# Fitting a minibinder to immunity protein 22

The surface covered by this binder spans several strands of the target, the loops around them and a neighboring helical region. It belongs to immunity protein 22 of a polymorphic toxin system from Actinomycetes, and its partner is a 78-residue minibinder.

Target sequence: MKFNPMFSDLFQPELLGRVTKGDVPESFQSALAAGWEADPSGAWVLRLFSESYRGDRSSFTDLTGYEAAVNGRAIPDLDLAADHPARAEVLVRRAYSFAHCALFALNQTLGAPPGSAYISIGPTLYDEGLVTGSVTFCVQHNEEEPYLADISRVTLSGILVVDSDDCVSPLV

Starting binder sequence: MKERLKEIKEFVKKLAKENDFSLSPSDGRSPFPLSENSIQLKFIIRKGGVEYQLNVFYKIKEDSDEPEIVVFLNDLSR

Predicted complex (target, then binder):
């Protein structure tokens, strides 16, 4: 598990241990239930997210980029006021609980390679005062670089990387 | 990447106008800056009562006048 300085400015990483299965957004429950699959090209995707993808496969020549495109989702926040005092904490809890549950499911999936979740928390491009979140997933491919190889230099967003090796036990 | 963020913002505004969908400042999501030269953006948009996630993969090319851009949607309706 890795995070950049900006992530630790927005959320105390020690508090990740307090995240529970109850933090998973309701809108992500069906994606967890449907689980993972390998597509014919060898990409590993969440099945329901693959079904909702409206792009072209040919837009991506690499598996990692395609997986990031299919598996990526904004973290639900319509119920959170822009000035909610715990907005960043709630978004991290939502993102991390989903990431942990999805990677635990990946570990239970026969033939699945090791994977990682990439969580972005921070201001939007258009409103520096509004904290938002998003998540995506990629598995390891021997001939490809990771989706985010070096997060230490990232200053635009708080980044948390969760590896499937961190998710060997179920989230309670 | 600051100067490029301005170009990316204008590109997304133009895309929204040309495709007749609404985009407010609160629709954007925290970016994934993949490298010094590439960034992934997400927006929640609505068109015709349907909610989509608009995605923009934007890559700055050192040997070209034009960025490499991939745009796609995820259908969020059920």
């Amino acid at each position: 598990m890795k995070f950049n300085p900006m992530f630790s400015d927005l959320f105390q990483p020690e508090l990740l241990g307090r995240v529970t299965k109850g933090d998973v957004p309701e809108s992500f429950q069906s994606a967890l239930a449907a689980g993972w699959e390998a597509d014919p090209s060898g990409a590993w995707v969440l099945r329901l997210f693959s079904e909702s993808y409206r792009g072209d496969r040919s837009s991506f020549t690499d598996l990692t980029g395609y997986e990031a495109a299919v598996n990526g989702r904004a973290i639900p926040d319509l119920d959170l006021a822009a000035d909610h005092p715990a907005r960043a904490e709630v978004l991290v809890r939502r993102a991390y609980s989903f990431a942990h549950c999805a990677l635990f499911a990946l570990n239970q999936t026969l033939g699945a390679p090791p994977g990682s979740a990439y969580i972005s928390i921070g201001p939007t491009l258009y409103d520096e005062g509004l904290v938002t979140g998003s998540v995506t997933f990629c598995v390891q491919h021997n001939e490809e670089e990771p989706y985010l190889a070096d997060i230490s230099r990232v200053t635009l967003s708080g980044i948390l990387v969760v590896d499937s090796d961190d998710c060997v036990s179920p989230l309670v | 990447m600051k100067e490029r963020l301005k170009e990316i913002k204008e590109f997304v505004k133009k895309l929204a106008k040309e495709n007749d969908f609404s985009l407010s400042p609160s629709d954007g999501r925290s970016p994934f800056p993949l490298s010094e030269n590439s960034i992934q953006l997400k927006f929640i948009i609505r068109k015709g009562g349907v909610e989509y996630q608009l995605n923009v993969f934007y890559k700055i090319k050192e040997d070209s006048d034009e960025p490499e851009i991939v745009v796609f949607l995820n259908d969020l309706s059920r």

All structures here, and all verdicts on whether a substitution strengthens, weakens or maintains binding, come from computation rather than measurement. Each step is made on, and compared with, the best design so far, called the current lead. Substitutions always refer to the binder.

## The helical flank and the central strands

What does V70Q do in the binder's fourth strand? It is expected to reduce affinity sharply. Valine rests against target F60. Glutamine keeps that contact and hydrogen-bonds to the backbone of target S59, but binder S30 loses contacts with target S120, I121 and S157. A polar amide may suit the aromatic neighbor poorly, and the starting design remains the current lead.

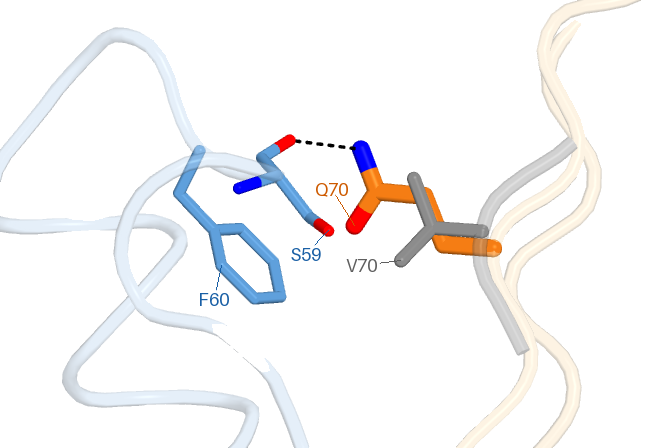
V70Q beside target S59 and F60, with the old side chain gray, the new one orange and target residues blue. Here and below, any dashes link polar atoms that lie close in one sampled model; the text goes by what most predictions agree on, which may be fewer bonds.

How does R29Y+S30A fare in the loop before the binder's first strand? It ranks higher and becomes the current lead. Tyrosine replaces arginine's salt bridge to target D77 with a hydrogen bond and packing, while still touching target A74 and T132. Alanine gives up serine's side-chain hydrogen bonds but stays against target S120, I121 and G122, and its backbone gains a bond to target S134. A closer fit may explain the gain, though neither substitution is tested alone.

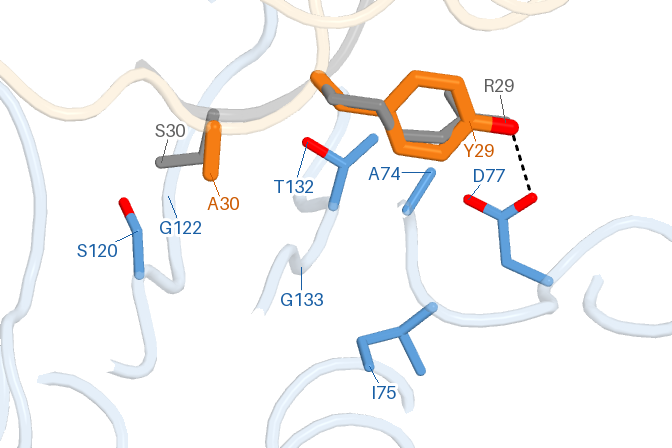
R29Y+S30A among target A74, D77, S120, G122 and T132.

What follows from A30Y+L73F, in that loop and the fourth strand? The pair is expected to hurt. Tyrosine leaves alanine's site for target A74, D77 and T132, perhaps for lack of room, and binder F32 loses target S134 and V135. Binder position 73 keeps its backbone bond to target R54, so suspicion falls on the tyrosine, without proof.

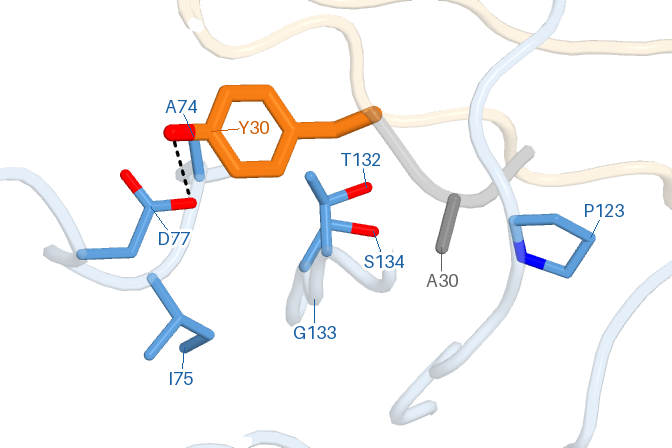
A30Y with target A74, D77, T132 and S134.

Where does Q53L+F72V, in the third and fourth strands, rank? Far lower than the current lead. Binder Q53 normally hydrogen-bonds to the backbone of target G72 and A74, while binder F72 lies against target Y53 and A69. Leucine cannot make those bonds, but the variant has no reliably predicted placement, so its contacts cannot settle the cause.

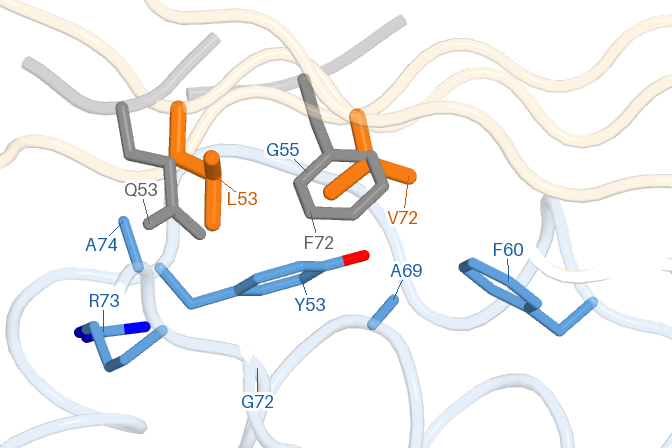
Q53L+F72V near target Y53, A69, G72 and A74.

## The target's L125 loop and the adjoining sheet

What happens with L41A in the second strand? It is predicted to be deleterious. Leucine reaches target L125, whereas alanine makes no lasting contact with the target, and binder Y29 also lets go of target D77. The shorter side chain probably leaves a hydrophobic patch less well covered.

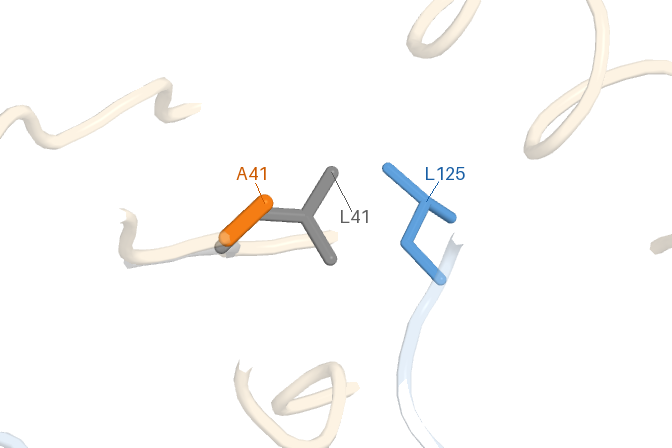
L41A opposite target L125.

How does G28A affect the binder's loop? It is expected to enhance affinity and is carried forward. Glycine's backbone hydrogen bond to target L125 gives way to alanine packing against target Y126. Binder L23 also meets that tyrosine, and binder I44 meets target A74. The added methyl group plausibly supplies nonpolar contact while restraining a flexible loop.

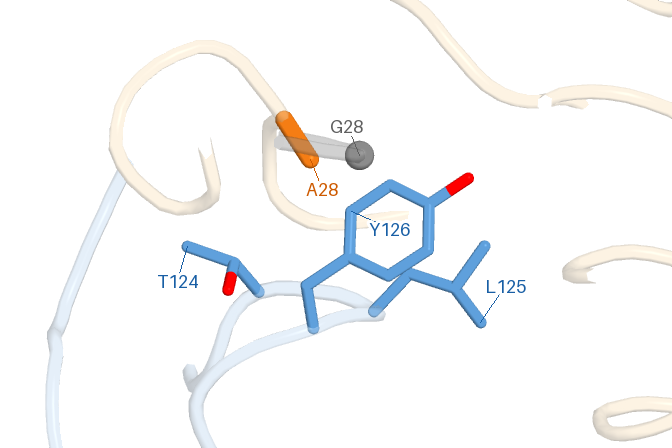
G28A alongside target T124, L125 and Y126.

What is the effect of F32Q in the first strand? A large loss of affinity is predicted. Phenylalanine lies across target Y118, I119, S120, S134, V135, T136 and Y147. Glutamine bonds to the backbone of target Y118 but packs only against target S120. A hydrogen bond seems poor compensation for the ring's broad coverage.

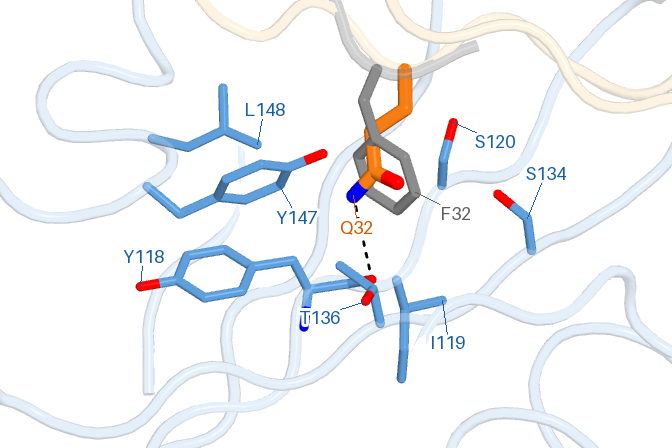
F32Q among target Y118, I119, S120, S134 and Y147.

And L23M+F43Q, in the loop and second strand? Together they are expected to hurt considerably. Binder L23 and F43 both lean on target Y126, with F43 also reaching target L125. Their replacements only graze the tyrosine. Lost hydrophobic cover is a likely cause, though the two effects cannot be separated.

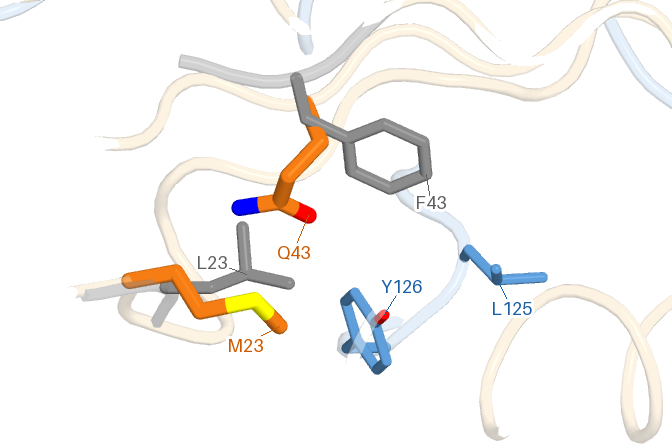
L23M+F43Q around target L125 and Y126.

## The rim around target L156, Y147 and R73

How does P33I, in the first strand, compare with the current lead? It ranks lower. Proline touches target V154 and L156, but isoleucine retains only the latter, and binder A30 slips off target S120 and I121. The branched side chain may disturb how this segment sits.

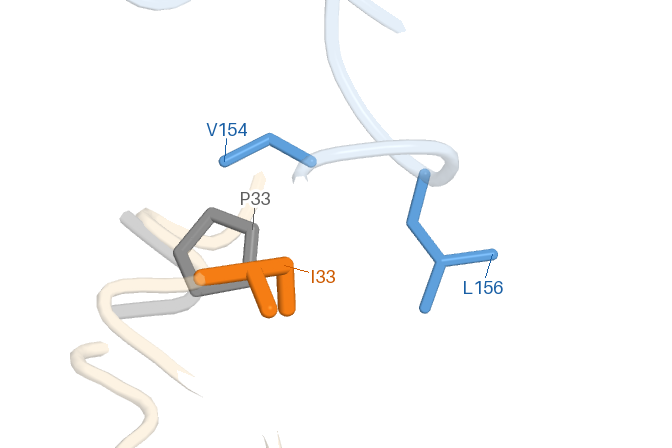
P33I next to target V154 and L156.

What does K42D do in the second strand? It is predicted to be strongly deleterious. Lysine lies along target G72 and R73, while aspartate merely brushes target S134. An acid might seem a natural partner for the arginine, yet no salt bridge forms. Aspartate is probably too short and polar to replace lysine's hydrocarbon stem.

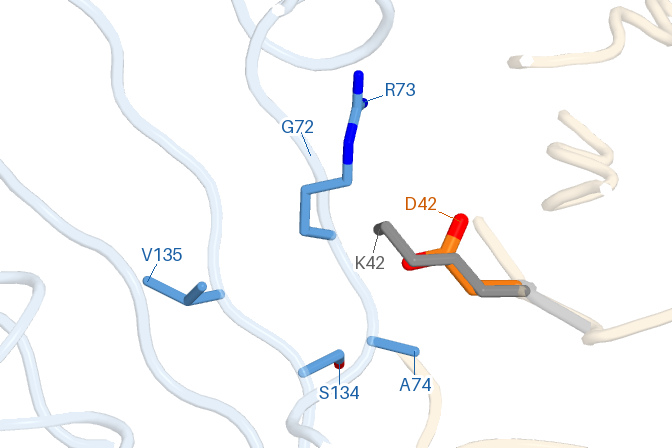
K42D near target G72, R73 and S134.

What comes of Q40E+N74A, in the second and fourth strands? Affinity is expected to fall steeply. Glutamate keeps glutamine's hydrogen bond to target Y147 but loses the packing against it. Alanine scarcely reaches target R73, which asparagine contacts, and binder K42 loses that arginine too. Either site could be responsible.

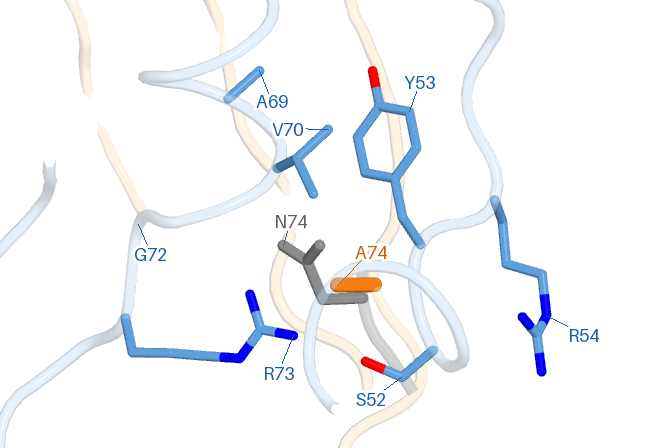
N74A facing target S52, Y53, R54 and R73.

How does K42I fare, back in the second strand? It is predicted to be neutral, and the current lead keeps its lysine. Isoleucine trades target G72 for A74 while staying against target R73. Read alongside K42D, this suggests that packing matters more here than positive charge.

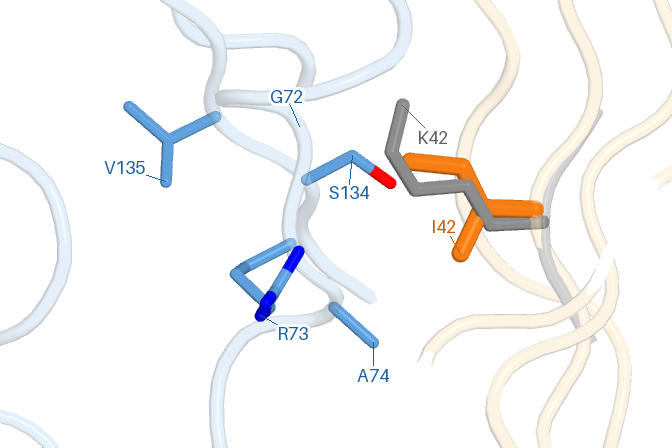
K42I beside target G72, R73 and A74.

## The binder's central loop and flanking strands

What does A30K do in the loop? It is expected to reduce affinity. Lysine forms a salt bridge with target D77 but abandons alanine's place against target S120, I121 and G122. The loop's contacts shift, with binder L23 and A28 both losing target Y126. As with tyrosine, the original site appears too tight for a large residue.

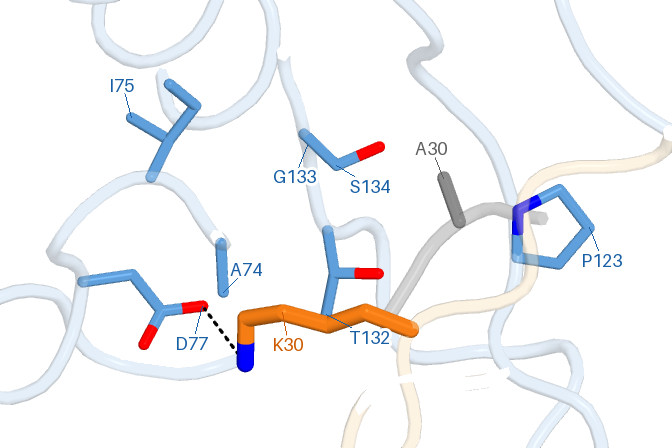
A30K with target A74, D77 and T132.

Where does S26R+P33Q, in the loop and first strand, leave the design? It is expected to help, and both substitutions join the current lead. Serine hardly meets target L130, whereas arginine packs against it and bonds to the backbone of target L80, despite the like charge of target R87 nearby. Glutamine preserves proline's contacts with target V154 and L156 and adds hydrogen bonds to the backbone of target T155 and L156. Either or both may contribute.

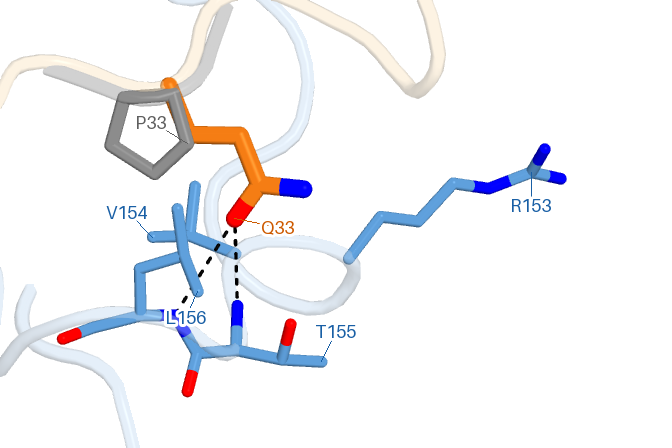
P33Q along target R153, V154, T155 and L156.

What about Q53F+L73W, in the third and fourth strands? This pair ranks much lower. Phenylalanine touches target R73 and A74 but forfeits glutamine's bonds to the backbone of target G72 and A74. Tryptophan retains the backbone bond to target R54 and adds packing there. The earlier Q53L pair also points toward a need for glutamine's amide, though neither step isolates it.

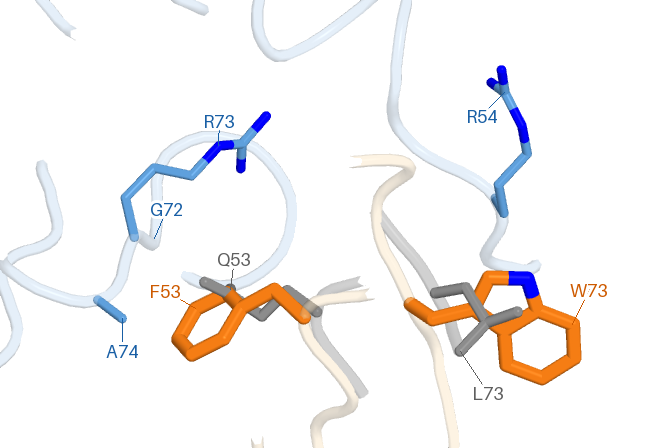
Q53F+L73W near target R54, G72, R73 and A74.

How does M1W+F32M, at the N terminus and in the first strand, perform? It is predicted to be highly deleterious. Tryptophan firms up a marginal contact with target L156. Methionine, however, keeps only target Y118, S120 and Y147 from phenylalanine's wide footprint. Given F32Q, the missing ring is the likelier cause.

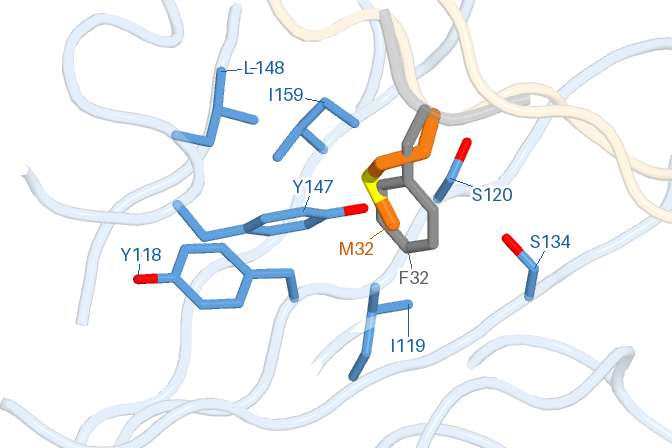
F32M among target Y118, S120, Y147, L148 and I159.

What results from R26E+F72V, in the loop and fourth strand? Predicted affinity is essentially unchanged, and the current lead stays. Glutamate loses arginine's bond to target L80 and only skims target L130. Valine keeps target Y53 and G55 but loses A69. Unless opposing effects cancel, both positions are tolerant, hinting that P33Q and Q53L drive the outcomes of their respective pairs.

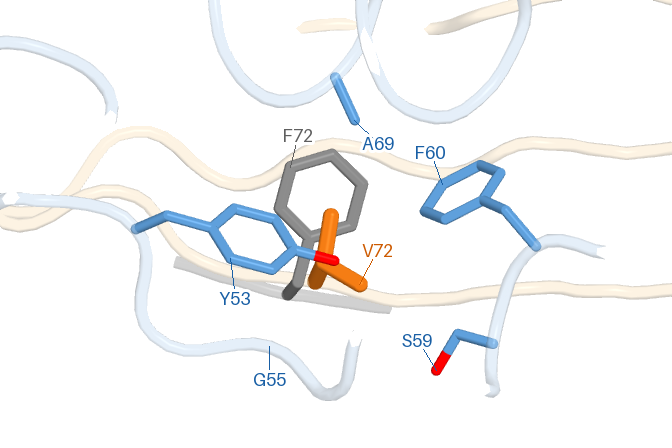
F72V beside target Y53, G55 and A69.

## The whole interface

The overall best design carries S26R+G28A+R29Y+S30A+P33Q. It ranks far higher than the start, and its interface is predicted with confidence.

Final binder sequence: MKERLKEIKEFVKKLAKENDFSLSPRDAYAPFQLSENSIQLKFIIRKGGVEYQLNVFYKIKEDSDEPEIVVFLNDLSR

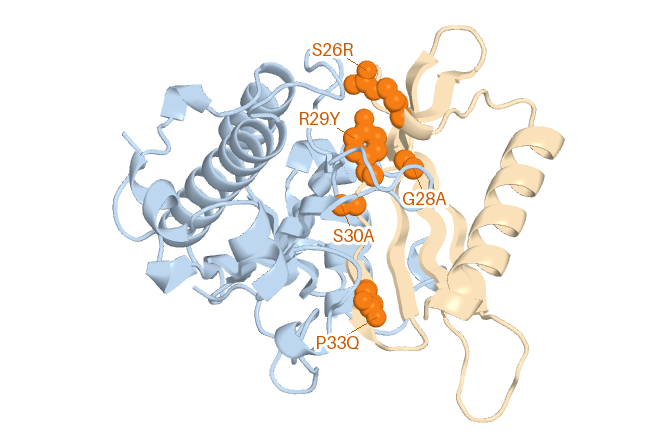
The final complex, with the target pale blue, the binder pale orange and side chains that differ from the start as orange spheres.

The predictions favor a binder that lays phenylalanine at position 32 across the target's strands, with a small residue at 30 fitting against target S120 and I121. Alanine is preferred to glycine at binder position 28, and tyrosine at 29 does well together with alanine at 30. Hydrophobic side chains at binder position 41, and probably 43, suit target L125 and Y126.

Around this core, the models favor glutamines at binder positions 33 and 53 that hydrogen-bond to the target's backbone, although that evidence comes from paired substitutions. Binder position 42 appears to need enough hydrocarbon to lie against target R73, whether from lysine or isoleucine.

On the binder, the predictions argue against bulk at 30, a nonaromatic residue at 32, isoleucine at 33, truncation at 41, aspartate at 42 and glutamine at 70. A new hydrogen bond or salt bridge tends to be favored only when the existing packing survives with it.